# Side-chain choices in a minibinder for an anti-anti-sigma factor

The starting design is a 92-residue minibinder that lays its first and third helices against a mostly helical face of its target, an anti-anti-sigma factor from Pseudomonadaceae. All structures and binding outcomes here are computed predictions, not measurements.

Target sequence: MMAASIREGRPGELLLEGVLDHACGSALRARGHELIAGSQASTLLVDCSAVQRSTSVGLSLLLCFLRDAKAAGKSLRVRALSDELRQLAGVSGLSEILELD

Starting design: MIPPELLVRSINNYALLLENFPDNFSKEDLKEFRENLKEFKRAAKAAGIKILGGGRYEVFREGTEESAKALEKMFKSMKPIRKRLLKEFLEN

In silico complex, binder last:
């Protein structure tokens, strides 16, 4: 089982990895906040291609990241959501807000 | 027809936001969501799903097409409150 993490690779590109559940949620929330606030880029992209599994915590984390970006005067989009999370986002009315690629 | 489990997971996402960030939302919208959540929980139970809190739920039986449609109707009726909650979360 891959430990959950978030890191900034290329400027403005945040890689979210691993299994997203409540056990890792607060640490990921805090780290994502730091990366978003500190990024040199004003347009951010959260890449979810390395997310193995997610509970409902995954979408709430993405909303928190979007809120952090807006508070910092930045925009945020999400790339490579799994089909399951994309379907959940669509049902939840989050697809447009998260600007899914 | 949207699967009942997916509807429950969606409502649970919203419930978690309110649970973790209660100060971001107006008292009126919190009250409205909680009232609607009671009706949603009853419809979910009729469709074979018990909502347990904390983002959790249990499927305890297979629902019928009728119960699944009723749950989806209840879910859709909550769209205005869900939109207001998202706006409040993102703007506060």
């Amino acid at each position: 089982m891959m430990a959950a993490s978030i890191r900034e690779g290329r400027p403005g590109e945040l890689l979210l990895e691993g299994v997203l559940d409540h056990a890792c949620g607060s640490a990921l929330r805090a780290r994502g906040h730091e990366l978003i606030a500190g990024s040199q880029a004003s347009t951010l992209l959260v890449d979810c291609s390395a997310v193995q599994r997610s509970t409902s915590v995954g979408l709430s984390l993405l909303l928190c990241f979007l809120r952090d970006a807006k508070a910092a005067g930045k925009s945020l989009r999400v790339r490579a959501l799994s089909d399951e999370l994309r379907q959940l986002a669509g049902v939840s009315g989050l697809s447009e807000i998260l600007e899914l690629d | 027809m949207i699967p009942p489990e997916l509807l429950v997971r969606s409502i649970n996402n919203y419930a978690l936001l309110l649970e973790n960030f209660p100060d971001n939302f107006s008292k009126e919208d919190l009250k409205e969501f909680r009232e609607n959540l009671k009706e949603f929980k009853r419809a979910a139970k009729a469709a074979g799903i018990k909502i347990l809190g904390g983002g959790r739920y249990e499927v305890f039986r297979e629902g019928t097409e009728e119960s699944a449609k009723a749950l989806e109707k209840m879910f859709k009726s909550m769209k205005p409150i869900r939109k207001r909650l998202l706006k409040e979360f993102l703007e506060n």

At one end, binder I2, L6 and F75 gather around target V91, binder R9 forms a salt bridge with target E84, and binder S10 and Y14 hydrogen-bond to target S92. At the other, binder L86, F89 and L90 cover a patch including target L63, L66, L94 and I97, while binder F21 and N24 meet target C64 and R67, respectively.

## Candidate 1

Q: How does the binder fare with R9→K + S10→R in its first helix?

A: It ranks far lower than the start, and both substitutions are dropped. No reliable bound arrangement emerges, so contacts cannot explain the result. Lysine keeps the positive charge, whereas arginine may be too large for serine's place against target S92, but neither change is isolated here.

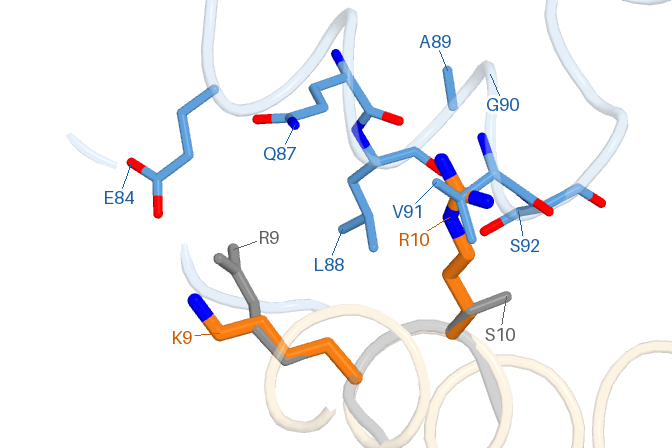
R9→K + S10→R overlaid on the earlier pose near target E84, L88 and S92, with old side chains gray, new ones orange and target residues blue. Only one of the repeated predictions is pictured each time, with dashes for its possible hydrogen bonds; the text follows the consensus of the predictions, so the two can differ.

## Candidate 2

Q: What does L16→S, also in the first helix, do?

A: The ranking is about level, so the start remains the best design so far. Leucine only grazes target S56, and serine makes no lasting contact, suggesting that the position contributes little in this design.

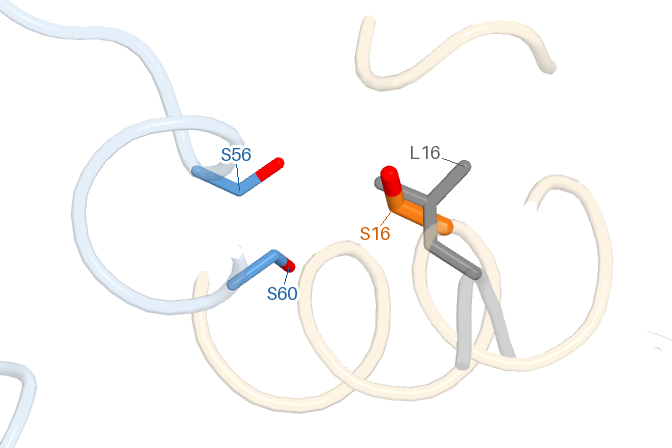
L16→S beside target S56 and S60.

## Candidate 3

Q: What follows from F21→D, in the loop after the first helix?

A: This candidate ranks higher and is carried forward. Phenylalanine rests against target C64, while aspartate forms a salt bridge with target R67. Binder N24 loses its hydrogen bond to that arginine, but binder L16 and L17 settle against target S60 and L63. The gain could come from removing a bulky ring as much as from adding a charge.

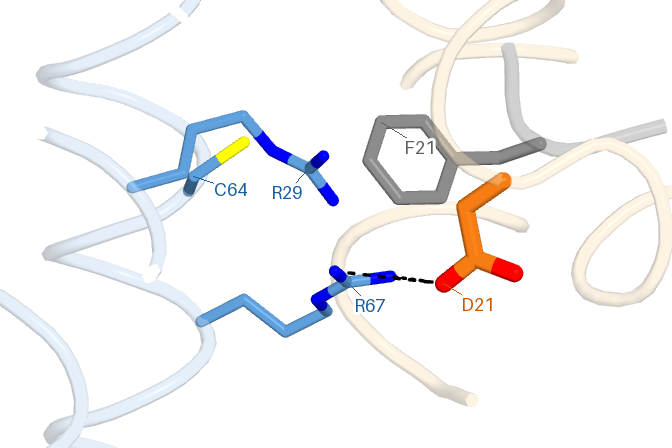
F21→D among target R29, C64 and R67.

## Candidate 4

Q: How does L16→Y + L86→I, spanning the first and third helices, compare?

A: The pair ranks lower and is set aside. Binder L16 now lies against target S56, V57 and S60, and tyrosine trades the S56 contact for target H22. Isoleucine at binder position 86 keeps target L94 but loses L63 and I97. Either the larger ring or the altered branching could disturb the fit, despite new polar contacts elsewhere.

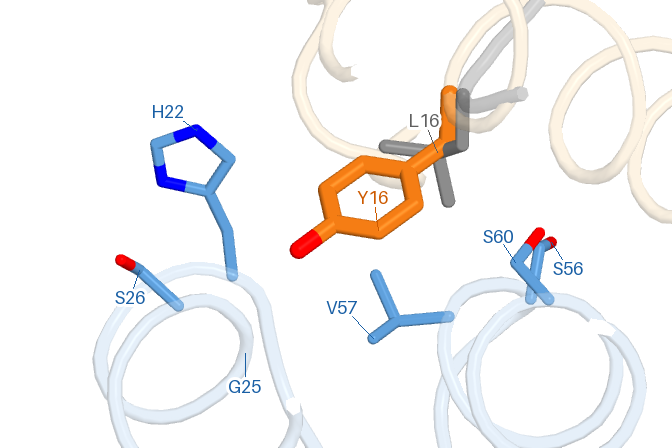
L16→Y near target H22, S56, V57 and S60.

## Candidate 5

Q: Where does F75→Y, in the third helix, place the design?

A: It roughly ties with the best design so far, which keeps F75. Both rings lie against target V91, and tyrosine adds a hydrogen bond to that residue's backbone. The bond may only repay the cost of taking a hydroxyl out of water.

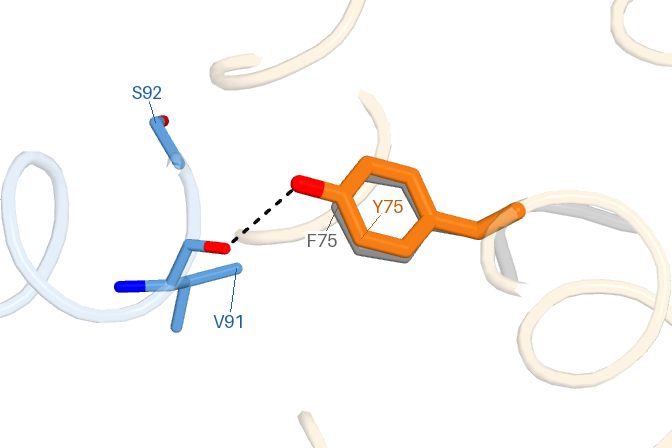
F75→Y beside target V91 and S92.

## Candidate 6

Q: What happens with R9→Y + F75→M?

A: The design ranks far lower, and neither substitution is kept. Tyrosine still touches target L88 but loses arginine's salt bridge to target E84 and the hydrogen bonds to target S54 and S56. Methionine only brushes target V91, which phenylalanine covers. Both losses plausibly matter, in unknown proportions.

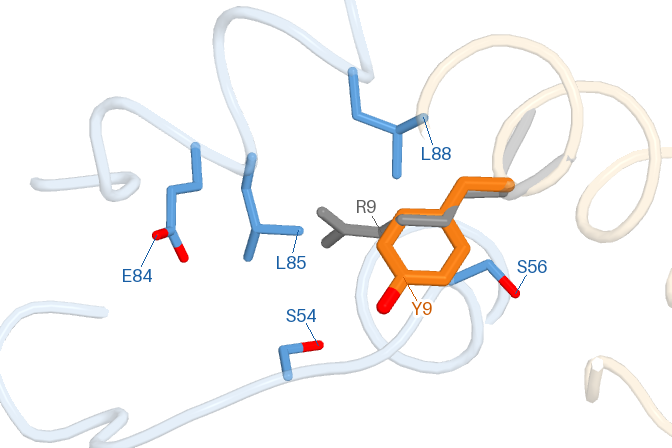
R9→Y near target S54, S56, E84 and L88.

## Candidate 7

Q: What is the effect of F75→S alone?

A: It ranks lower, so phenylalanine stays. The small, polar serine loses touch with target V91, and binder S10 loses its hydrogen bond to target S92 as nearby contacts shift. Since tyrosine is tolerated, this position probably needs a sizeable nonpolar surface against the valine.

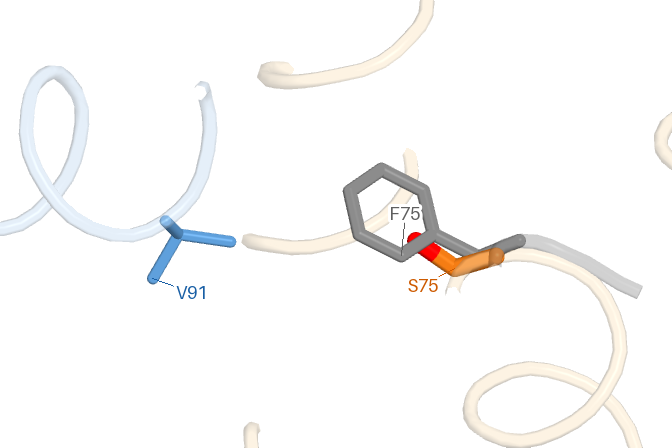
F75→S opposite target V91.

## Candidate 8

Q: How does the first helix take N12→H + Y14→Q?

A: A lower ranking results, and the pair is dropped. Histidine turns a marginal contact with target S56 into a hydrogen bond, but glutamine loses tyrosine's bond to the backbone of target S92. Binder R9 also loses contact with target S54, S56 and L88. The cost could lie in that disturbance or in the missing aromatic ring.

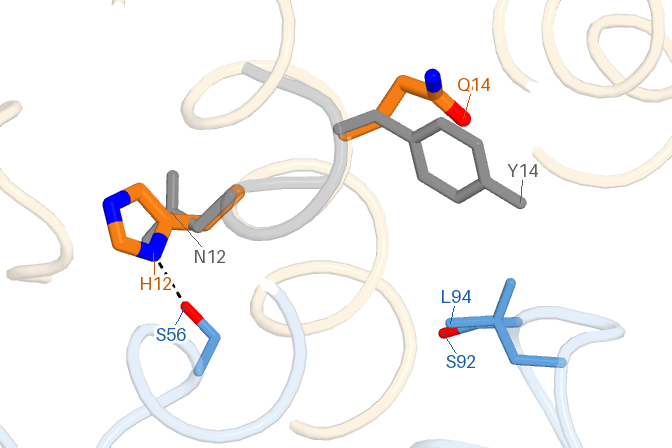
N12→H + Y14→Q with target S56, S92 and L94.

## Candidate 9

Q: What comes of N24→S + N92→Q, in a loop and at the binder's C-terminus?

A: Together they rank higher and join D21 in the best design so far. Serine hydrogen-bonds to target R67, which binder N24 by now scarcely reaches. Binder Q92 skims the same arginine, where asparagine has no stable contact. The hydrogen bond is a plausible contributor, but neither substitution can take the credit alone.

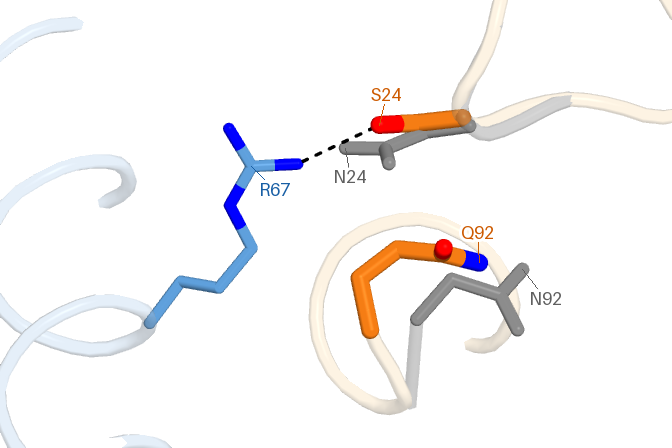
N24→S + N92→Q around target R67.

## Candidate 10

Q: How does L86→V, in the third helix, fare?

A: The ranking hardly moves, and leucine is retained. The shorter valine still meets target L94 but no longer reaches target L63. Binder L17 and F89 also cover that leucine, which may make the loss affordable.

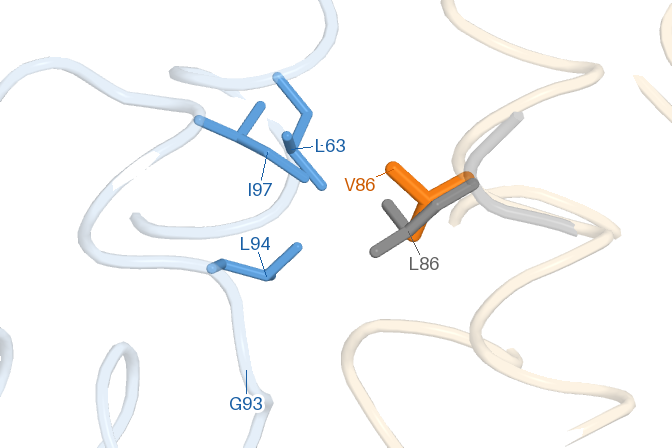
L86→V near target L63, L94 and I97.

## Candidate 11

Q: What does R9→I do in the first helix?

A: This candidate ranks lower and is not kept. Isoleucine preserves the contact with target L88 and the bond from the binder backbone to target S56. It loses the salt bridge with target E84 and the hydrogen bond to the backbone of target S54. Nonpolar contact alone seems a poor replacement for a positive charge beside the glutamate.

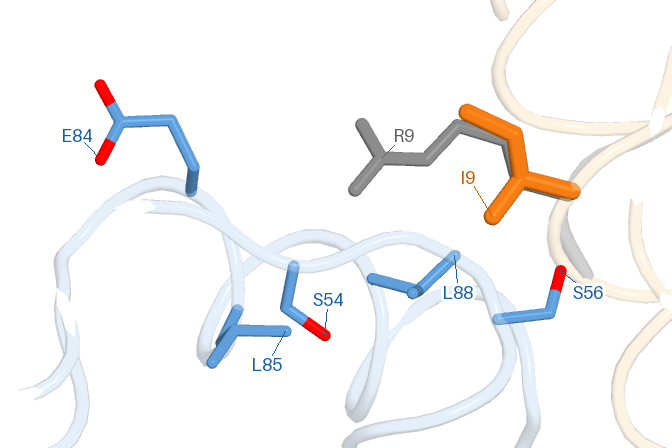
R9→I among target S54, S56, E84 and L88.

## Candidate 12

Q: Where does S10→Q, one position along, rank?

A: Far lower, so serine stays. Glutamine still hydrogen-bonds to target S92 and adds a bond to the backbone of target L88. However, binder Y14, L17 and L90 lose contacts with target S92, L63 and R67, respectively. A longer side chain here may shift the binder, gaining local contacts at the expense of the wider fit.

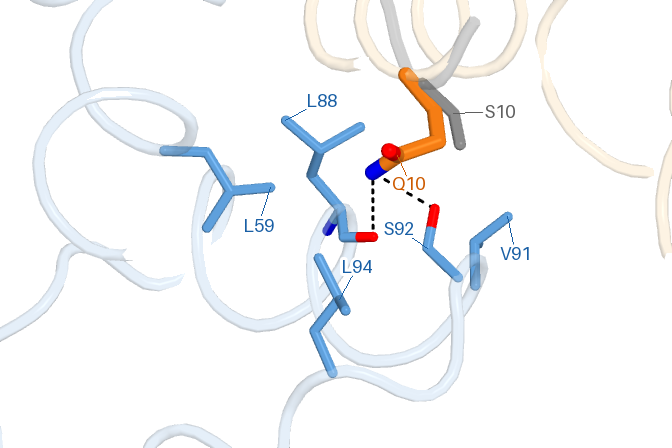
S10→Q near target L88, V91 and S92.

## Candidate 13

Q: What happens when Y14→F removes a hydroxyl from the first helix?

A: The rank is essentially unchanged, and tyrosine remains. Phenylalanine cannot hydrogen-bond to the backbone of target S92 and only grazes that residue, so the bond appears dispensable. This suggests that candidate 8 suffers from losing the ring, from adding histidine, or from both.

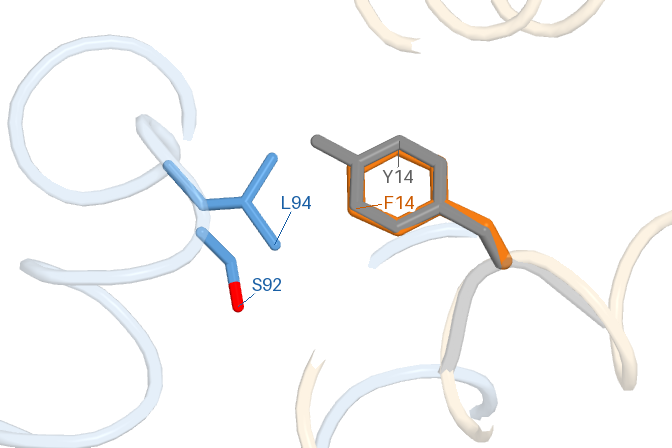
Y14→F beside target S92 and L94.

## Candidate 14

Q: How does R9→K fare on its own?

A: It comes out about even, and arginine is kept. Lysine loses the bond to target S54 but maintains the salt bridge with target E84 and contact with target L88, supporting charge as the important feature. It also points to S10→R as the likely problem in candidate 1, although the surrounding design differs.

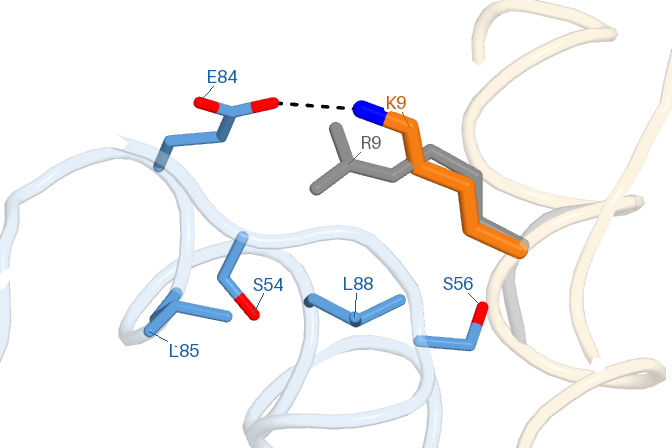
R9→K with target S54, S56, E84 and L88.

## Candidate 15

Q: What is the result of N13→I, midway along the first helix?

A: The design ranks higher, and I13 is carried forward. Asparagine hydrogen-bonds to the backbone of target S60, whereas isoleucine nestles among target S56, L59, S60, L88 and L94. This leucine-lined site probably gains more from a buried nonpolar side chain than from the polar bond.

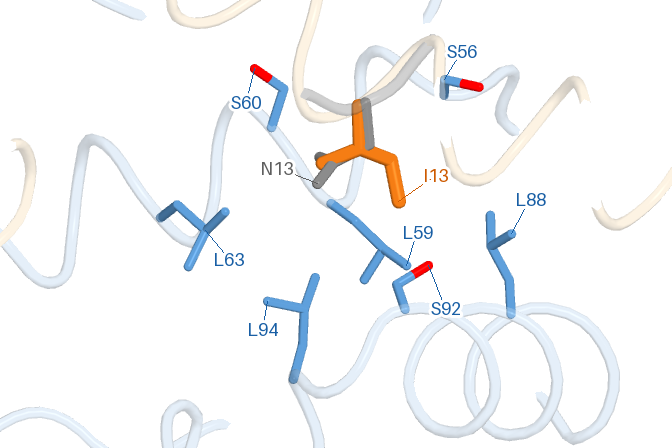
N13→I among target S56, L59, S60, L88 and L94.

## Candidate 16

Q: How does R56→T, in the binder's second strand, compare?

A: It ranks about the same and is not adopted. Arginine leans against target H22, while threonine has no persistent partner. That contact therefore seems to contribute little.

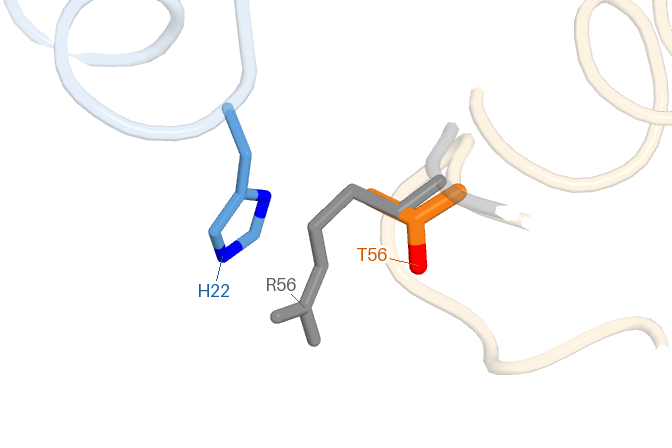
Binder R56→T near target H22.

## Candidate 17

Q: What does N20→E do at the end of the first helix?

A: The ranking holds steady, so asparagine stays. Glutamate replaces a hydrogen bond to target R29 with a salt bridge and also reaches target C64. The added contacts bring no clear benefit, perhaps because water competes well for these charged groups.

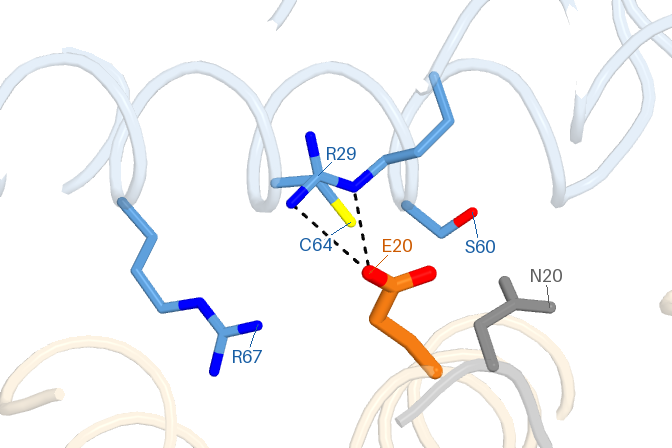
N20→E near target R29, C64 and R67.

## Candidate 18

Q: Where does the loop substitution D21→V leave the design?

A: About level, and aspartate is retained. Valine gives up the salt bridge with target R67 and only brushes that residue and target R29. The bridge thus seems unnecessary in this design, and the gain in candidate 3 may owe more to removing phenylalanine.

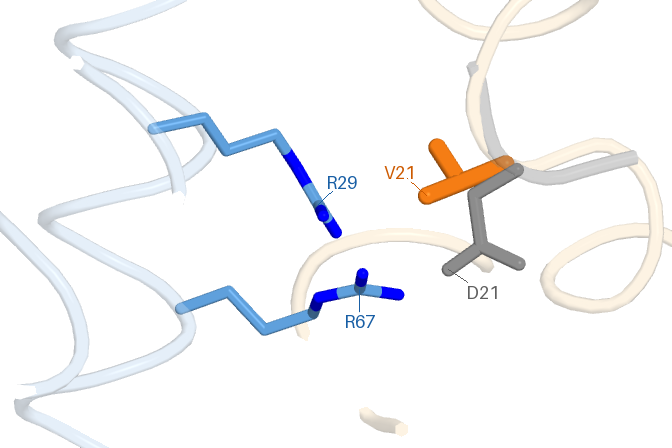
D21→V beside target R29 and R67.

## The overall best design and what the target favors

Candidate 15 is the overall best, carrying N13→I + F21→D + N24→S + N92→Q. It ranks far higher than the start, and its interface is predicted with confidence.

Final design: MIPPELLVRSINIYALLLENDPDSFSKEDLKEFRENLKEFKRAAKAAGIKILGGGRYEVFREGTEESAKALEKMFKSMKPIRKRLLKEFLEQ

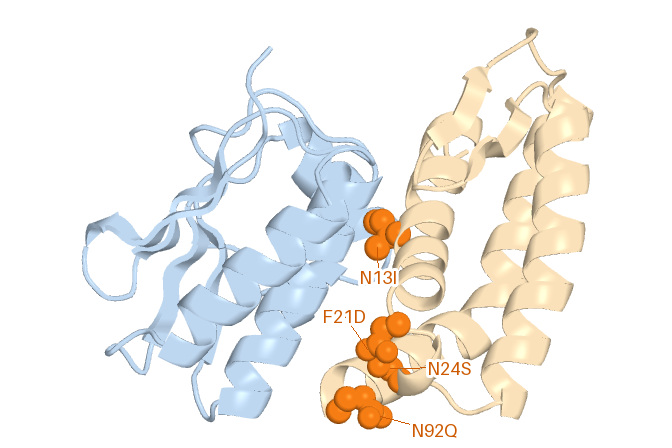
The whole final complex, with the target pale blue, the binder pale orange and side chains that differ from the start as orange spheres.

The predictions favor a nonpolar center: isoleucine at binder position 13 among target L59, L88 and L94, and an aromatic ring at binder position 75 against target V91. Binder L6, L17, F89 and L90 extend this surface, though none is varied, and binder position 86 accepts leucine or valine.

Around that center, they favor arginine or lysine at binder position 9, facing target E84, and a small serine at binder position 10, against target S92. Phenylalanine or tyrosine suits binder position 14. Near target R67, they favor a compact residue such as aspartate or valine at binder position 21, along with the binder pair S24 and Q92.

The changes to avoid in the binder are long side chains at position 10, loss of the positive charge at 9, and a small polar residue at 75. An extra hydrogen bond or salt bridge does not by itself ensure better predicted binding.